The surface this binder covers is a compact patch of helix and loop. Greasy leucine and methionine side chains sit in its middle, acidic residues are scattered around them, and a tyrosine and a proline lie at one side. It belongs to a rhodanese domain-containing protein from Veronia, and the sequence used here may be only one domain of it. Rhodanese domains are best known for sulfur-transfer chemistry.

Target sequence: MLLTSNEIVEKAKVRIKEVDAQDFLLNMDKYVVIDVREKNELDDGYIDGSVHIPRGTLEMNILKLLSDTLKVTNIEHQPIMLYCRTGARSALSADALQGMGFKEVYSLAGGFKKWQELDYPTVSKK

The binder is a minibinder of 86 residues that meets the patch with its first and fourth helices.

Starting design: DQEKREREEKQKKVIFELLVNKLGVPEEDREEVEEIVERFFETPEFEKIAEKYSGGHRGYRLYPAPFAPLKEPVEELLRRRGRRRR

In silico complex, binder last:
């Protein structure tokens, strides 16, 4: 029997850690923040300071980002906040990164949609 | 400019709601908390915070930054009001 997308997301959410928007806002400096949405979704805005790595290439690019670009020394324990539009893709992403051995991976509960509903700061390209 | 003023009004609202939610501000004290927030944005302390984060690359840090210095004044207000409750 096939699982629905909601079912696999809920299974991932049991295994991963979610952080609500208020707690994230107060503690943003702790995290490397990664936007896993598709490139065109950023046209509506994104969270300032986030790095864009689409969900489909996340696993292939995360170590390069942390090691080479950001020069993180304790990569396994670097707090990472993942977000997408609603929290589903980022929950699956956090689950995948935990499977790679990352110890401090989080998903933003409610995603960018909730962030916008709370009128929290965003950046647009123009 | 006008964009800066609009951003600060949004920031005040966000900070106010953070204080209310994280410190448990009852409804009867919220107007006074809002005044505390408004006045903080007029202080040299806020101006220093705004300068510290004005490089444009860390604007998100500016948004929650007033929470820390505002926490104690609001907690003191609540302690004073809490001693007068039944």
């Amino acid at each position: 029997m096939l699982l629905t997308s909601n079912e696999i997301v809920e299974k991932a959410k049991v295994r991963i850690k979610e952080v609500d928007a208020q707690d994230f806002l107060l503690n943003m400096d702790k995290y490397v923040v990664i936007d896993v949405r598709e490139k065109n979704e950023l046209d509506d805005g994104y969270i300032d300071g986030s790095v864009h790595i689409p969900r489909g290439t996340l696993e292939m690019n995360i170590l390069k980002l942390l090691s080479d670009t950001l020069k993180v020394t304790n990569i396994e324990h670097q707090p990472i906040m993942l977000y997408c539009r609603t929290g589903a893709r980022s929950a699956l992403s956090a689950d995948a990164l935990q499977g790679m051995g990352f110890k401090e991976v989080y998903s933003l509960a409610g995603g960018f949609k909730k962030w916008q509903e709370l009128d929290y700061p965003t950046v647009s390209k123009k | 400019d006008q964009e800066k003023r609009e951003r600060e009004e949004k920031q005040k609202k966000v900070i106010f709601e953070l204080l209310v939610n994280k410190l448990g501000v009852p409804e009867e004290d919220r107007e006074e908390v809002e005044e505390i927030v408004e006045r903080f944005f007029e202080t040299p302390e806020f101006e220093k915070i705004a300068e510290k984060y004005s490089g444009g690359h860390r604007g998100y840090r500016l948004y929650p930054a007033p929470f820390a210095p505002l926490k104690e004044p609001v907690e003191e207000l609540l302690r004073r009001r809490g001693r007068r409750r039944r």

On the target, Leu25, Leu26 and Met28 form the greasy center, with Gln22, Asp23 and Asp29 nearby on helical segments and Asp48, Tyr120 and Pro121 on loops. In the starting design, helix 1 of the binder places Val14 against Tyr120, Leu18 against Gln22 and Leu26, Asn21 against Gln22, and Lys22 in a salt bridge with Asp23. Helix 4 brings Tyr60 to Met28 and Asp48, Arg61 to Asp29, Tyr63 to Pro121, and Pro64 and Phe67 to the leucines. The structures are predicted, and the binding labels come from interface scores computed on them, not from measurement. Each candidate below is compared with the parent sequence, meaning the best design up to that point.

The first candidate carries a single edit, glycine 59 to histidine, at the start of helix 4. Predicted binding is reduced, and the parent sequence stays as it is. Gly59 only grazes the target's Asp48, and the histidine that replaces it has no position the model is sure of. With so little contact before and no reliable placement after, the contacts do not explain the drop.

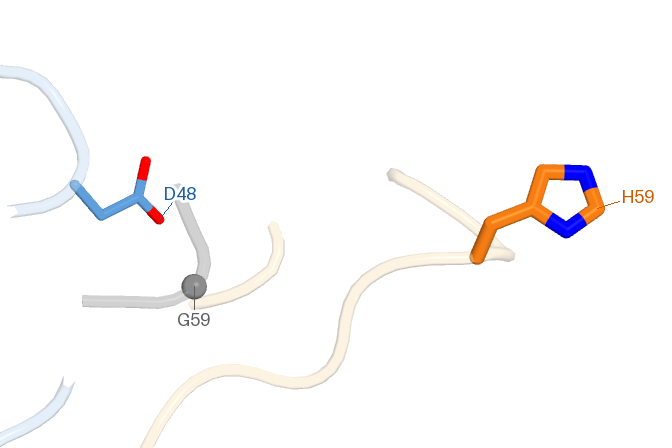
Glycine 59 to histidine near the target's Asp48, with the old side chain in gray, the new one in orange and the target in blue, laid onto the earlier design's pose. The close-ups each come from a single predicted structure, whose polar contacts are dashed; some don't hold up in repeat predictions, and the text doesn't count them.

The next candidate pairs tyrosine 60 to tryptophan with proline 64 to valine, both on helix 4. Predicted binding is improved, and both edits enter the parent sequence. Tyr60 lies against Met28 and Asp48; Trp60 keeps Met28 and shifts from Asp48 to Asp29. Val64 holds the same two leucines, Leu25 and Leu26, that Pro64 did. Arg61 gives up its contact and salt bridge with Asp29. The larger aromatic surface over Met28 may help, but the two edits are not separated.

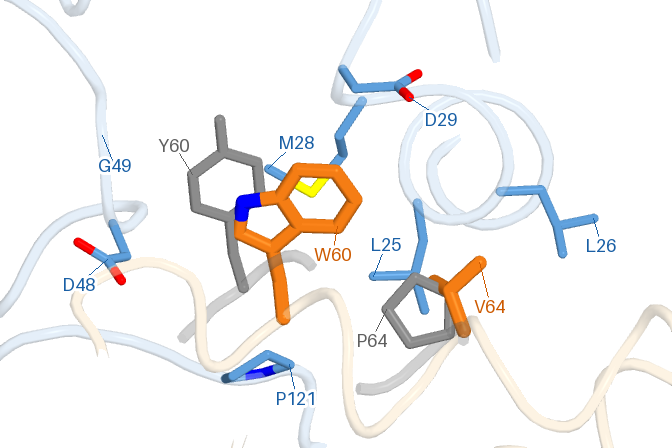
Tyrosine 60 to tryptophan and proline 64 to valine, near Leu25, Leu26, Met28 and Asp29 of the target.

Asparagine 21 to histidine, on helix 1, is the only edit in the following candidate. It is computed to be favorable and is carried forward. Asn21 hydrogen-bonds to Gln22 and rests against it. His21 still rests against Gln22 but makes its hydrogen bond to the target's Asp20 instead. Elsewhere, Leu18 reaches Leu25 and Arg61 regains its salt bridge with Asp29. A likely reason is that histidine, polar and able to carry positive charge, suits an acidic neighbor better than neutral asparagine does.

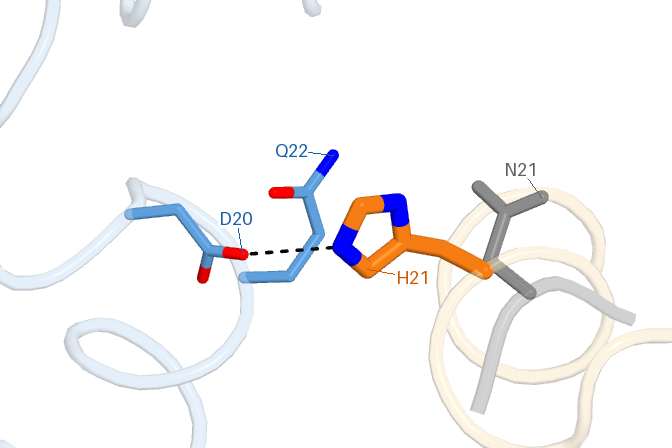
Asparagine 21 to histidine beside the target's Asp20 and Gln22.

Three edits come together next: lysine 13 to arginine on helix 1, histidine 57 to lysine in the loop before helix 4, and glycine 59 to glutamate. Predicted binding is improved again, and all three join the parent sequence. Lys13 has no lasting contact with the target, whereas Arg13 forms a salt bridge with Asp119. Lys57 loses the faint touch that His57 had on Asp48, and Glu59 gains a faint one there. The backbone of Arg58 also hydrogen-bonds to Asp48. The new pairing of opposite charges at Asp119 is a plausible contributor, though the trio cannot be split.

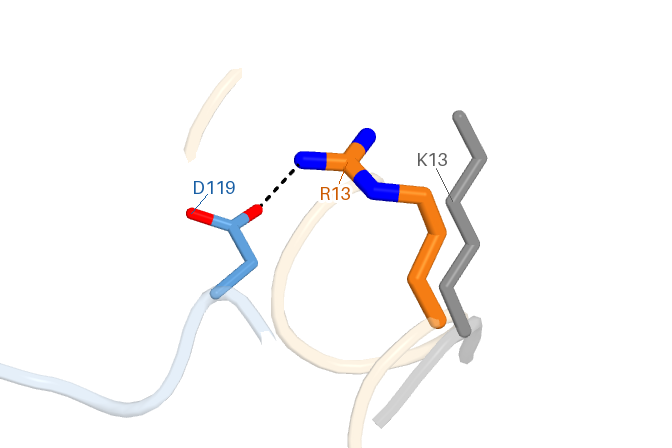
Lysine 13 to arginine, with the target's Asp119.

Another candidate combines glutamate 17 to aspartate, on helix 1, with lysine 57 to arginine. The pair is computed to be favorable, and the parent sequence takes up both. Glu17 hydrogen-bonds to Gln22 and Tyr120 and also lies against Gln22 and Leu118. Asp17 keeps both hydrogen bonds without that packing, while Arg57 just reaches Asp48. The shorter acid evidently preserves the polar contacts, but nothing in the contacts shows clearly where the gain comes from.

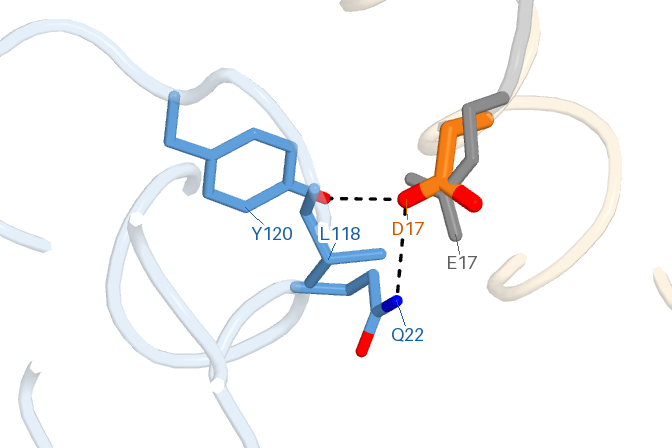
Glutamate 17 to aspartate, near Gln22, Leu118 and Tyr120 of the target.

Lysine 22 to glutamate on helix 1 is now tried with tryptophan 60 to glutamine and leucine 62 to methionine on helix 4. Predicted binding is reduced, so none of the three is kept. Lys22 has a salt bridge with Asp23 and lies along Leu26; Glu22 keeps Leu26 but brings negative charge close to Asp20 and Asp23. Gln60 still touches Met28, trades Asp29 for Asp48, and its side chain hydrogen-bonds to the backbone of Asp48. Residue 62 has no steady contact in either form, and Arg58 loses a salt bridge with Asp48. Like charges near residue 22 may contribute to the loss.

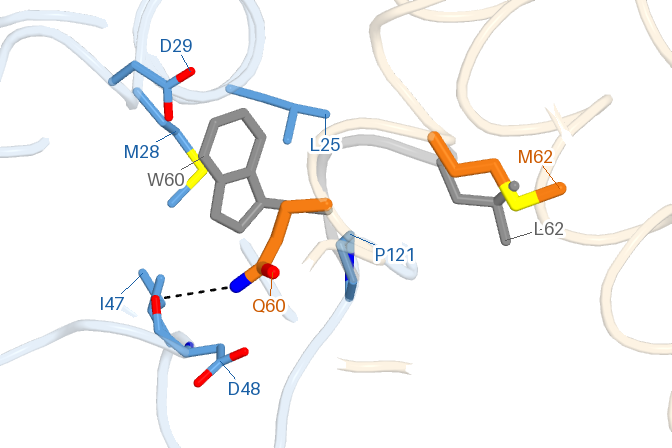
Tryptophan 60 to glutamine and leucine 62 to methionine, near Met28, Asp29 and Asp48 of the target.

A single edit follows, proline 69 to valine, late in helix 4. It is computed to be unfavorable, and the parent sequence keeps its proline. Neither side chain has a steady contact with the target, so any effect must be indirect. His21 gains a hydrogen bond to Gln22, and Lys22 packs against Gln22 and Asp23. Against that, Lys10 loses its salt bridge with Asp119, Arg58 loses its own with Asp48, and Val64 no longer reaches Leu25. Those losses may outweigh the gains, but the contacts do not show how residue 69 causes them.

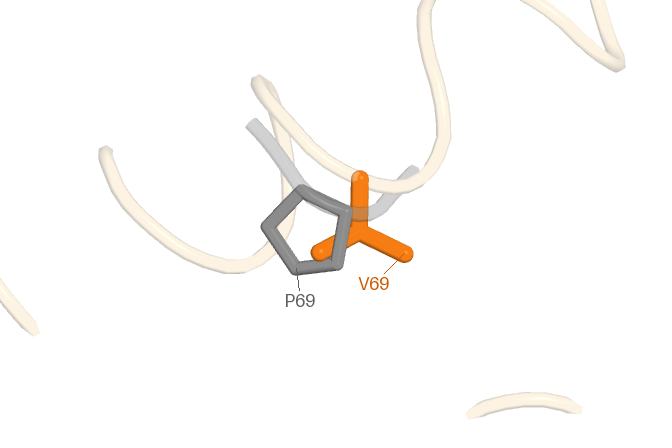
Proline 69 to valine, with no target residue close enough to be drawn.

Lysine 22 to glutamate and tryptophan 60 to glutamine then appear as a pair, without a change at residue 62. Predicted binding is reduced, and the parent sequence is unchanged. Glu22 again faces Asp23 with like charge while touching Leu26, and Gln60 keeps Met28 but loses Asp29. Leu18 drops its contact with Leu26, and the salt bridge from Arg58 to Asp48 is gone. Swapping the broad tryptophan for a smaller polar side chain probably leaves Met28 less well covered. Methionine 62 is evidently not required for a drop.

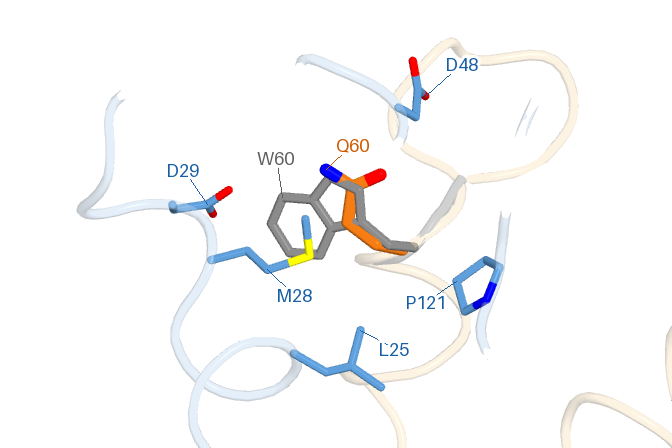
Tryptophan 60 to glutamine, near Met28, Asp29 and Asp48 of the target.

Lysine 22 to glutamate also comes with glutamate 34 to arginine, on helix 2. This time predicted binding is essentially unchanged, and the parent sequence stays in place. Glu22 swaps the salt bridge with Asp23 for like charge near Asp20 and Asp23, yet still lies against Leu26. Residue 34 has no steady contact before or after. Perhaps the retained Leu26 contact softens the loss of the charge pair, though a compensating effect from Arg34 cannot be excluded.

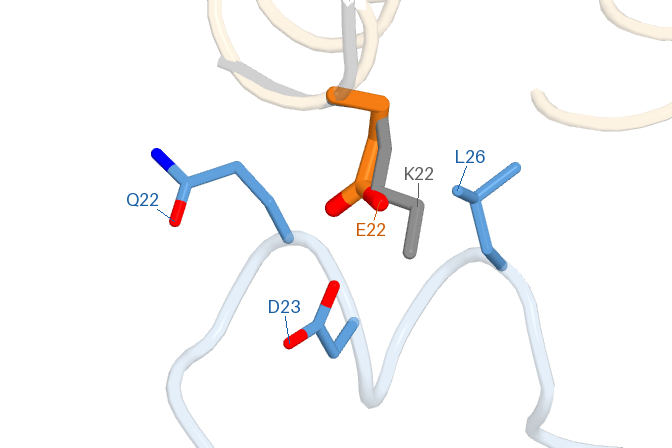
Lysine 22 to glutamate, near Gln22, Asp23 and Leu26 of the target.

The next three edits are lysine 10 to arginine on helix 1, arginine 30 to histidine on helix 2, and tryptophan 60 to glutamine. Together they are computed to be unfavorable, and none is adopted. Arg10 reproduces what Lys10 does, a salt bridge and packing at Asp119, while residue 30 has no steady contact in either form. Gln60 touches Met28 and hydrogen-bonds through its side chain to the backbone of Asp48, but the contact with Asp29 is lost, as is the salt bridge from Arg58 to Asp48. The visible losses center on residue 60 and its surroundings, so the smaller side chain there is the likelier source.

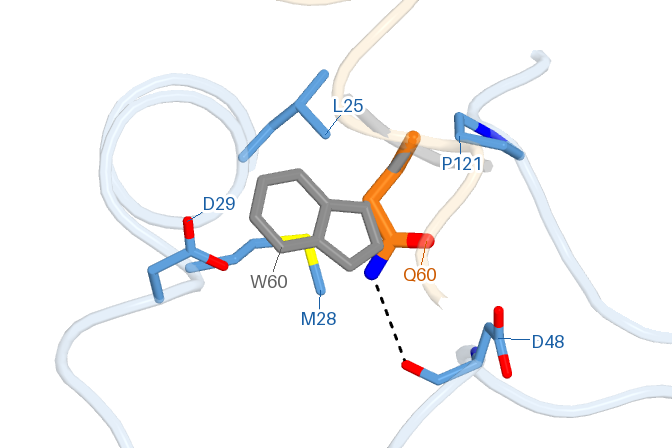
Tryptophan 60 to glutamine, with Met28, Asp29 and Asp48 of the target nearby.

Aspartate 17 to tyrosine on helix 1 is paired with phenylalanine 67 to leucine on helix 4. Predicted binding is strongly reduced, and the parent sequence keeps Asp17 and Phe67. Asp17 hydrogen-bonds to Gln22 and Tyr120, and Phe67 lies against Leu26. In the candidate, neither replacement has a reliably predicted position, so no contact can be credited to either. A bulky aromatic in place of a small acid may simply not suit the spot at residue 17, but the share of each edit is unknown.

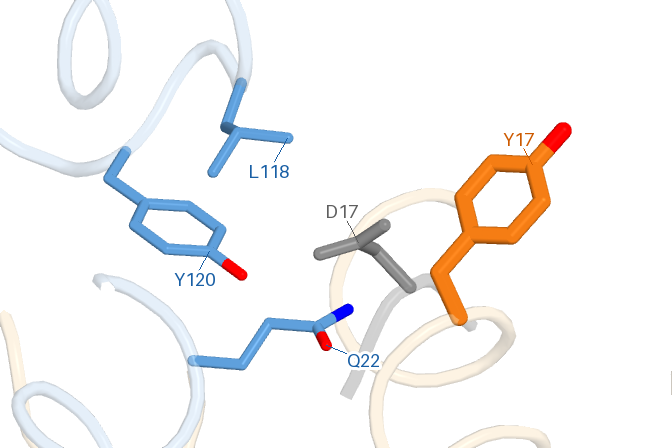
Aspartate 17 to tyrosine, near Gln22, Leu118 and Tyr120 of the target.

Another trio joins lysine 10 to histidine and valine 14 to isoleucine on helix 1 with tryptophan 60 to asparagine on helix 4. The combination is computed to be strongly unfavorable and is dropped. His10 still packs against Asp119 and its side chain hydrogen-bonds to that residue's backbone, but the salt bridge is lost. Ile14 keeps Tyr120 and adds Pro121. Asn60 retains Met28 and gives up Asp29, and Arg58 loses its salt bridge with Asp48. Weaker charge pairing with the acidic residues is one probable factor among several.

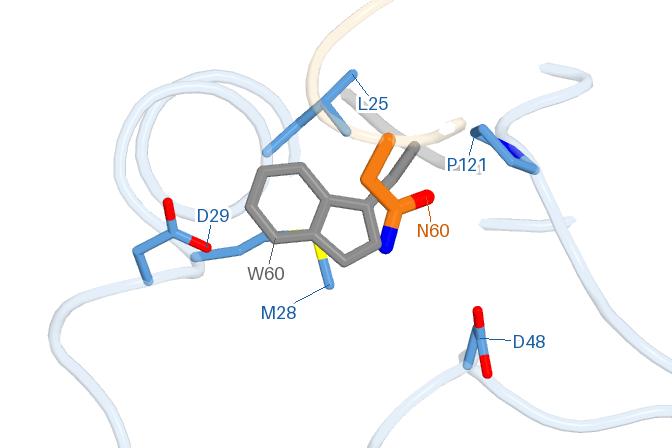
Tryptophan 60 to asparagine, near Met28, Asp29 and Asp48 of the target.

Lysine 48 to arginine, on helix 3, is combined with tryptophan 60 to glutamine. Predicted binding is reduced, and the parent sequence stands. Residue 48 of the binder has no steady contact as lysine or arginine. Gln60 packs against Met28 and the target's Asp48 and hydrogen-bonds through its side chain to that aspartate's backbone, while the contact with Asp29 and the salt bridge from Arg58 disappear. The added hydrogen bond apparently does not make up for the lost aromatic surface.

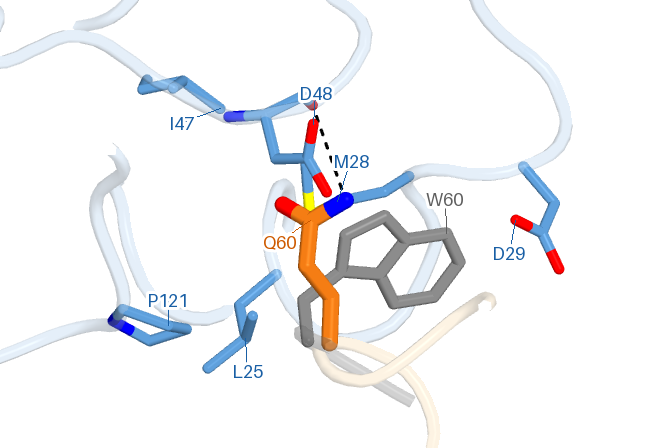
Tryptophan 60 to glutamine, near Met28, Asp29 and Asp48 of the target.

Valine 14 to leucine and lysine 22 to tyrosine are both on helix 1. Predicted binding is strongly reduced, and neither edit is kept. Leu14 touches more than Val14 does, adding Leu25 and Pro121 to Tyr120. Tyr22 packs against Asp23 and Leu26 but has no charge to pair with Asp23, and Val64 loses Leu26. The missing salt bridge may play a part, yet the contacts do not account for so large a fall.

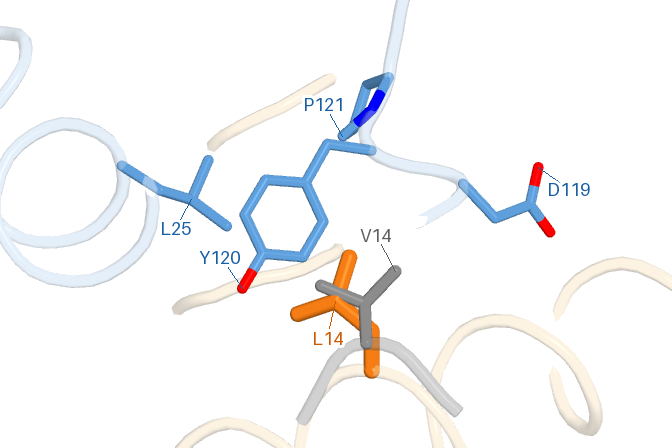
Valine 14 to leucine, near Leu25, Tyr120 and Pro121 of the target.

Lysine 10 to tyrosine and arginine 13 to histidine both alter the end of helix 1 that faces Asp119. The pair is computed to be unfavorable, and the parent sequence keeps its lysine and arginine. Tyr10 packs against Asp119 and Pro121 and its side chain hydrogen-bonds to the backbone of Asp119; His13 only packs against that aspartate. Both salt bridges to Asp119 are lost. Lys22 gains contact with Gln22, but Val14 leaves Tyr120 and Asp17 loses its hydrogen bond to Gln22. The loss of firm positive charge beside an acid is a reasonable explanation.

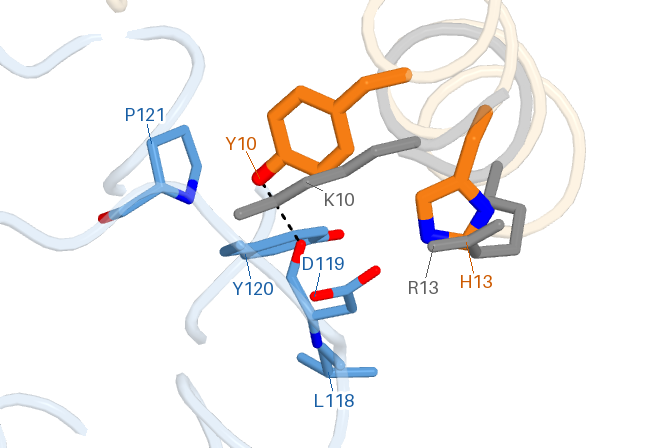
Lysine 10 to tyrosine and arginine 13 to histidine, near Asp119, Tyr120 and Pro121 of the target.

Lysine 10 to glutamate is paired with tyrosine 63 to isoleucine on helix 4. Predicted binding is strongly reduced, and the parent sequence is retained. Lys10 packs against Asp119 and forms a salt bridge with it; Glu10 hardly meets it. Ile63 still lies against Pro121, as Tyr63 does. Placing negative charge opposite Asp119 probably hurts, although the loss of the aromatic ring at residue 63 may matter too.

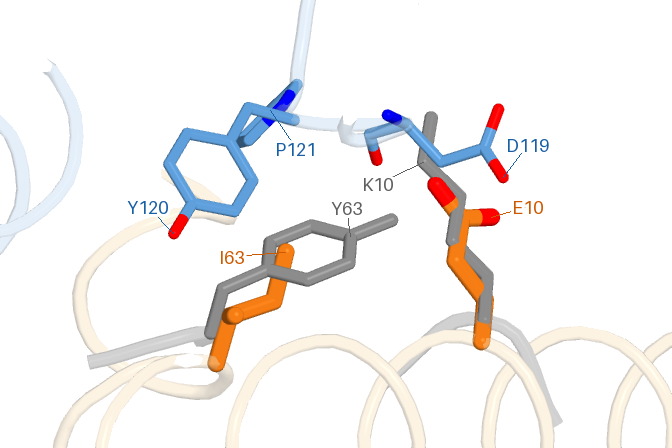
Lysine 10 to glutamate and tyrosine 63 to isoleucine, near Asp119, Tyr120 and Pro121 of the target.

The best design overall is therefore the parent sequence left by the pair aspartate 17 and arginine 57. Its predicted binding is far better than that of the starting design, and its interface is modelled with confidence.

Final design: DQEKREREEKQKRVIFDLLVHKLGVPEEDREEVEEIVERFFETPEFEKIAEKYSGGRREWRLYVAPFAPLKEPVEELLRRRGRRRR

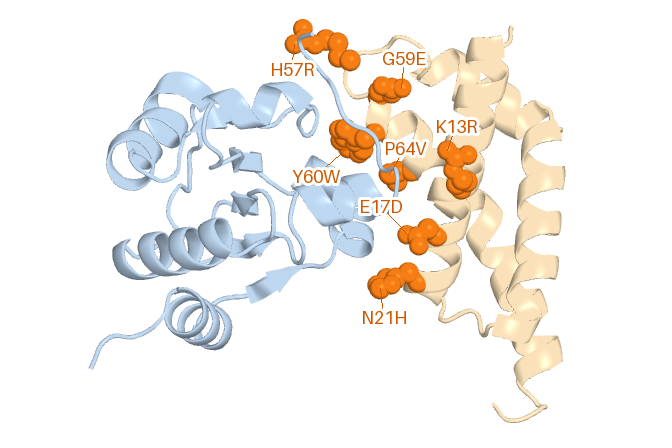
The whole final complex, with the target in pale blue, the binder in pale orange and the side chains that differ from the start as orange spheres.

What this target wants, as far as the predictions go, is a greasy, partly aromatic center ringed by positive charge. Trp60 covers Met28 and Asp29, and every candidate that replaces it with glutamine or asparagine is predicted to be worse, though always alongside other edits. Leu18, Val64 and Phe67 hold the leucines, and Tyr63 covers Pro121. Val14 meets Tyr120; larger aliphatic side chains there gain contacts but appear only in strongly unfavorable combinations.

Around that center, the predictions favor lysine at residue 10 and arginine at residue 13, both paired with Asp119, and Arg58 and Arg61 facing Asp48 and Asp29. Uncharged or negative side chains at residue 10 appear only in losing combinations. Lys22 pairs with Asp23, but glutamate there is tolerated in one pairing, so its charge looks helpful rather than essential. His21 beside Asp20 has the clearest support, because it is tested alone. At residue 17 a short acid that hydrogen-bonds to Gln22 and Tyr120 is favored, and a bulky aromatic is best avoided.

Two positions call for care despite little or no contact: histidine at residue 59 and valine at residue 69 each lower predicted binding on their own, whereas glutamate at residue 59 belongs to an improved trio.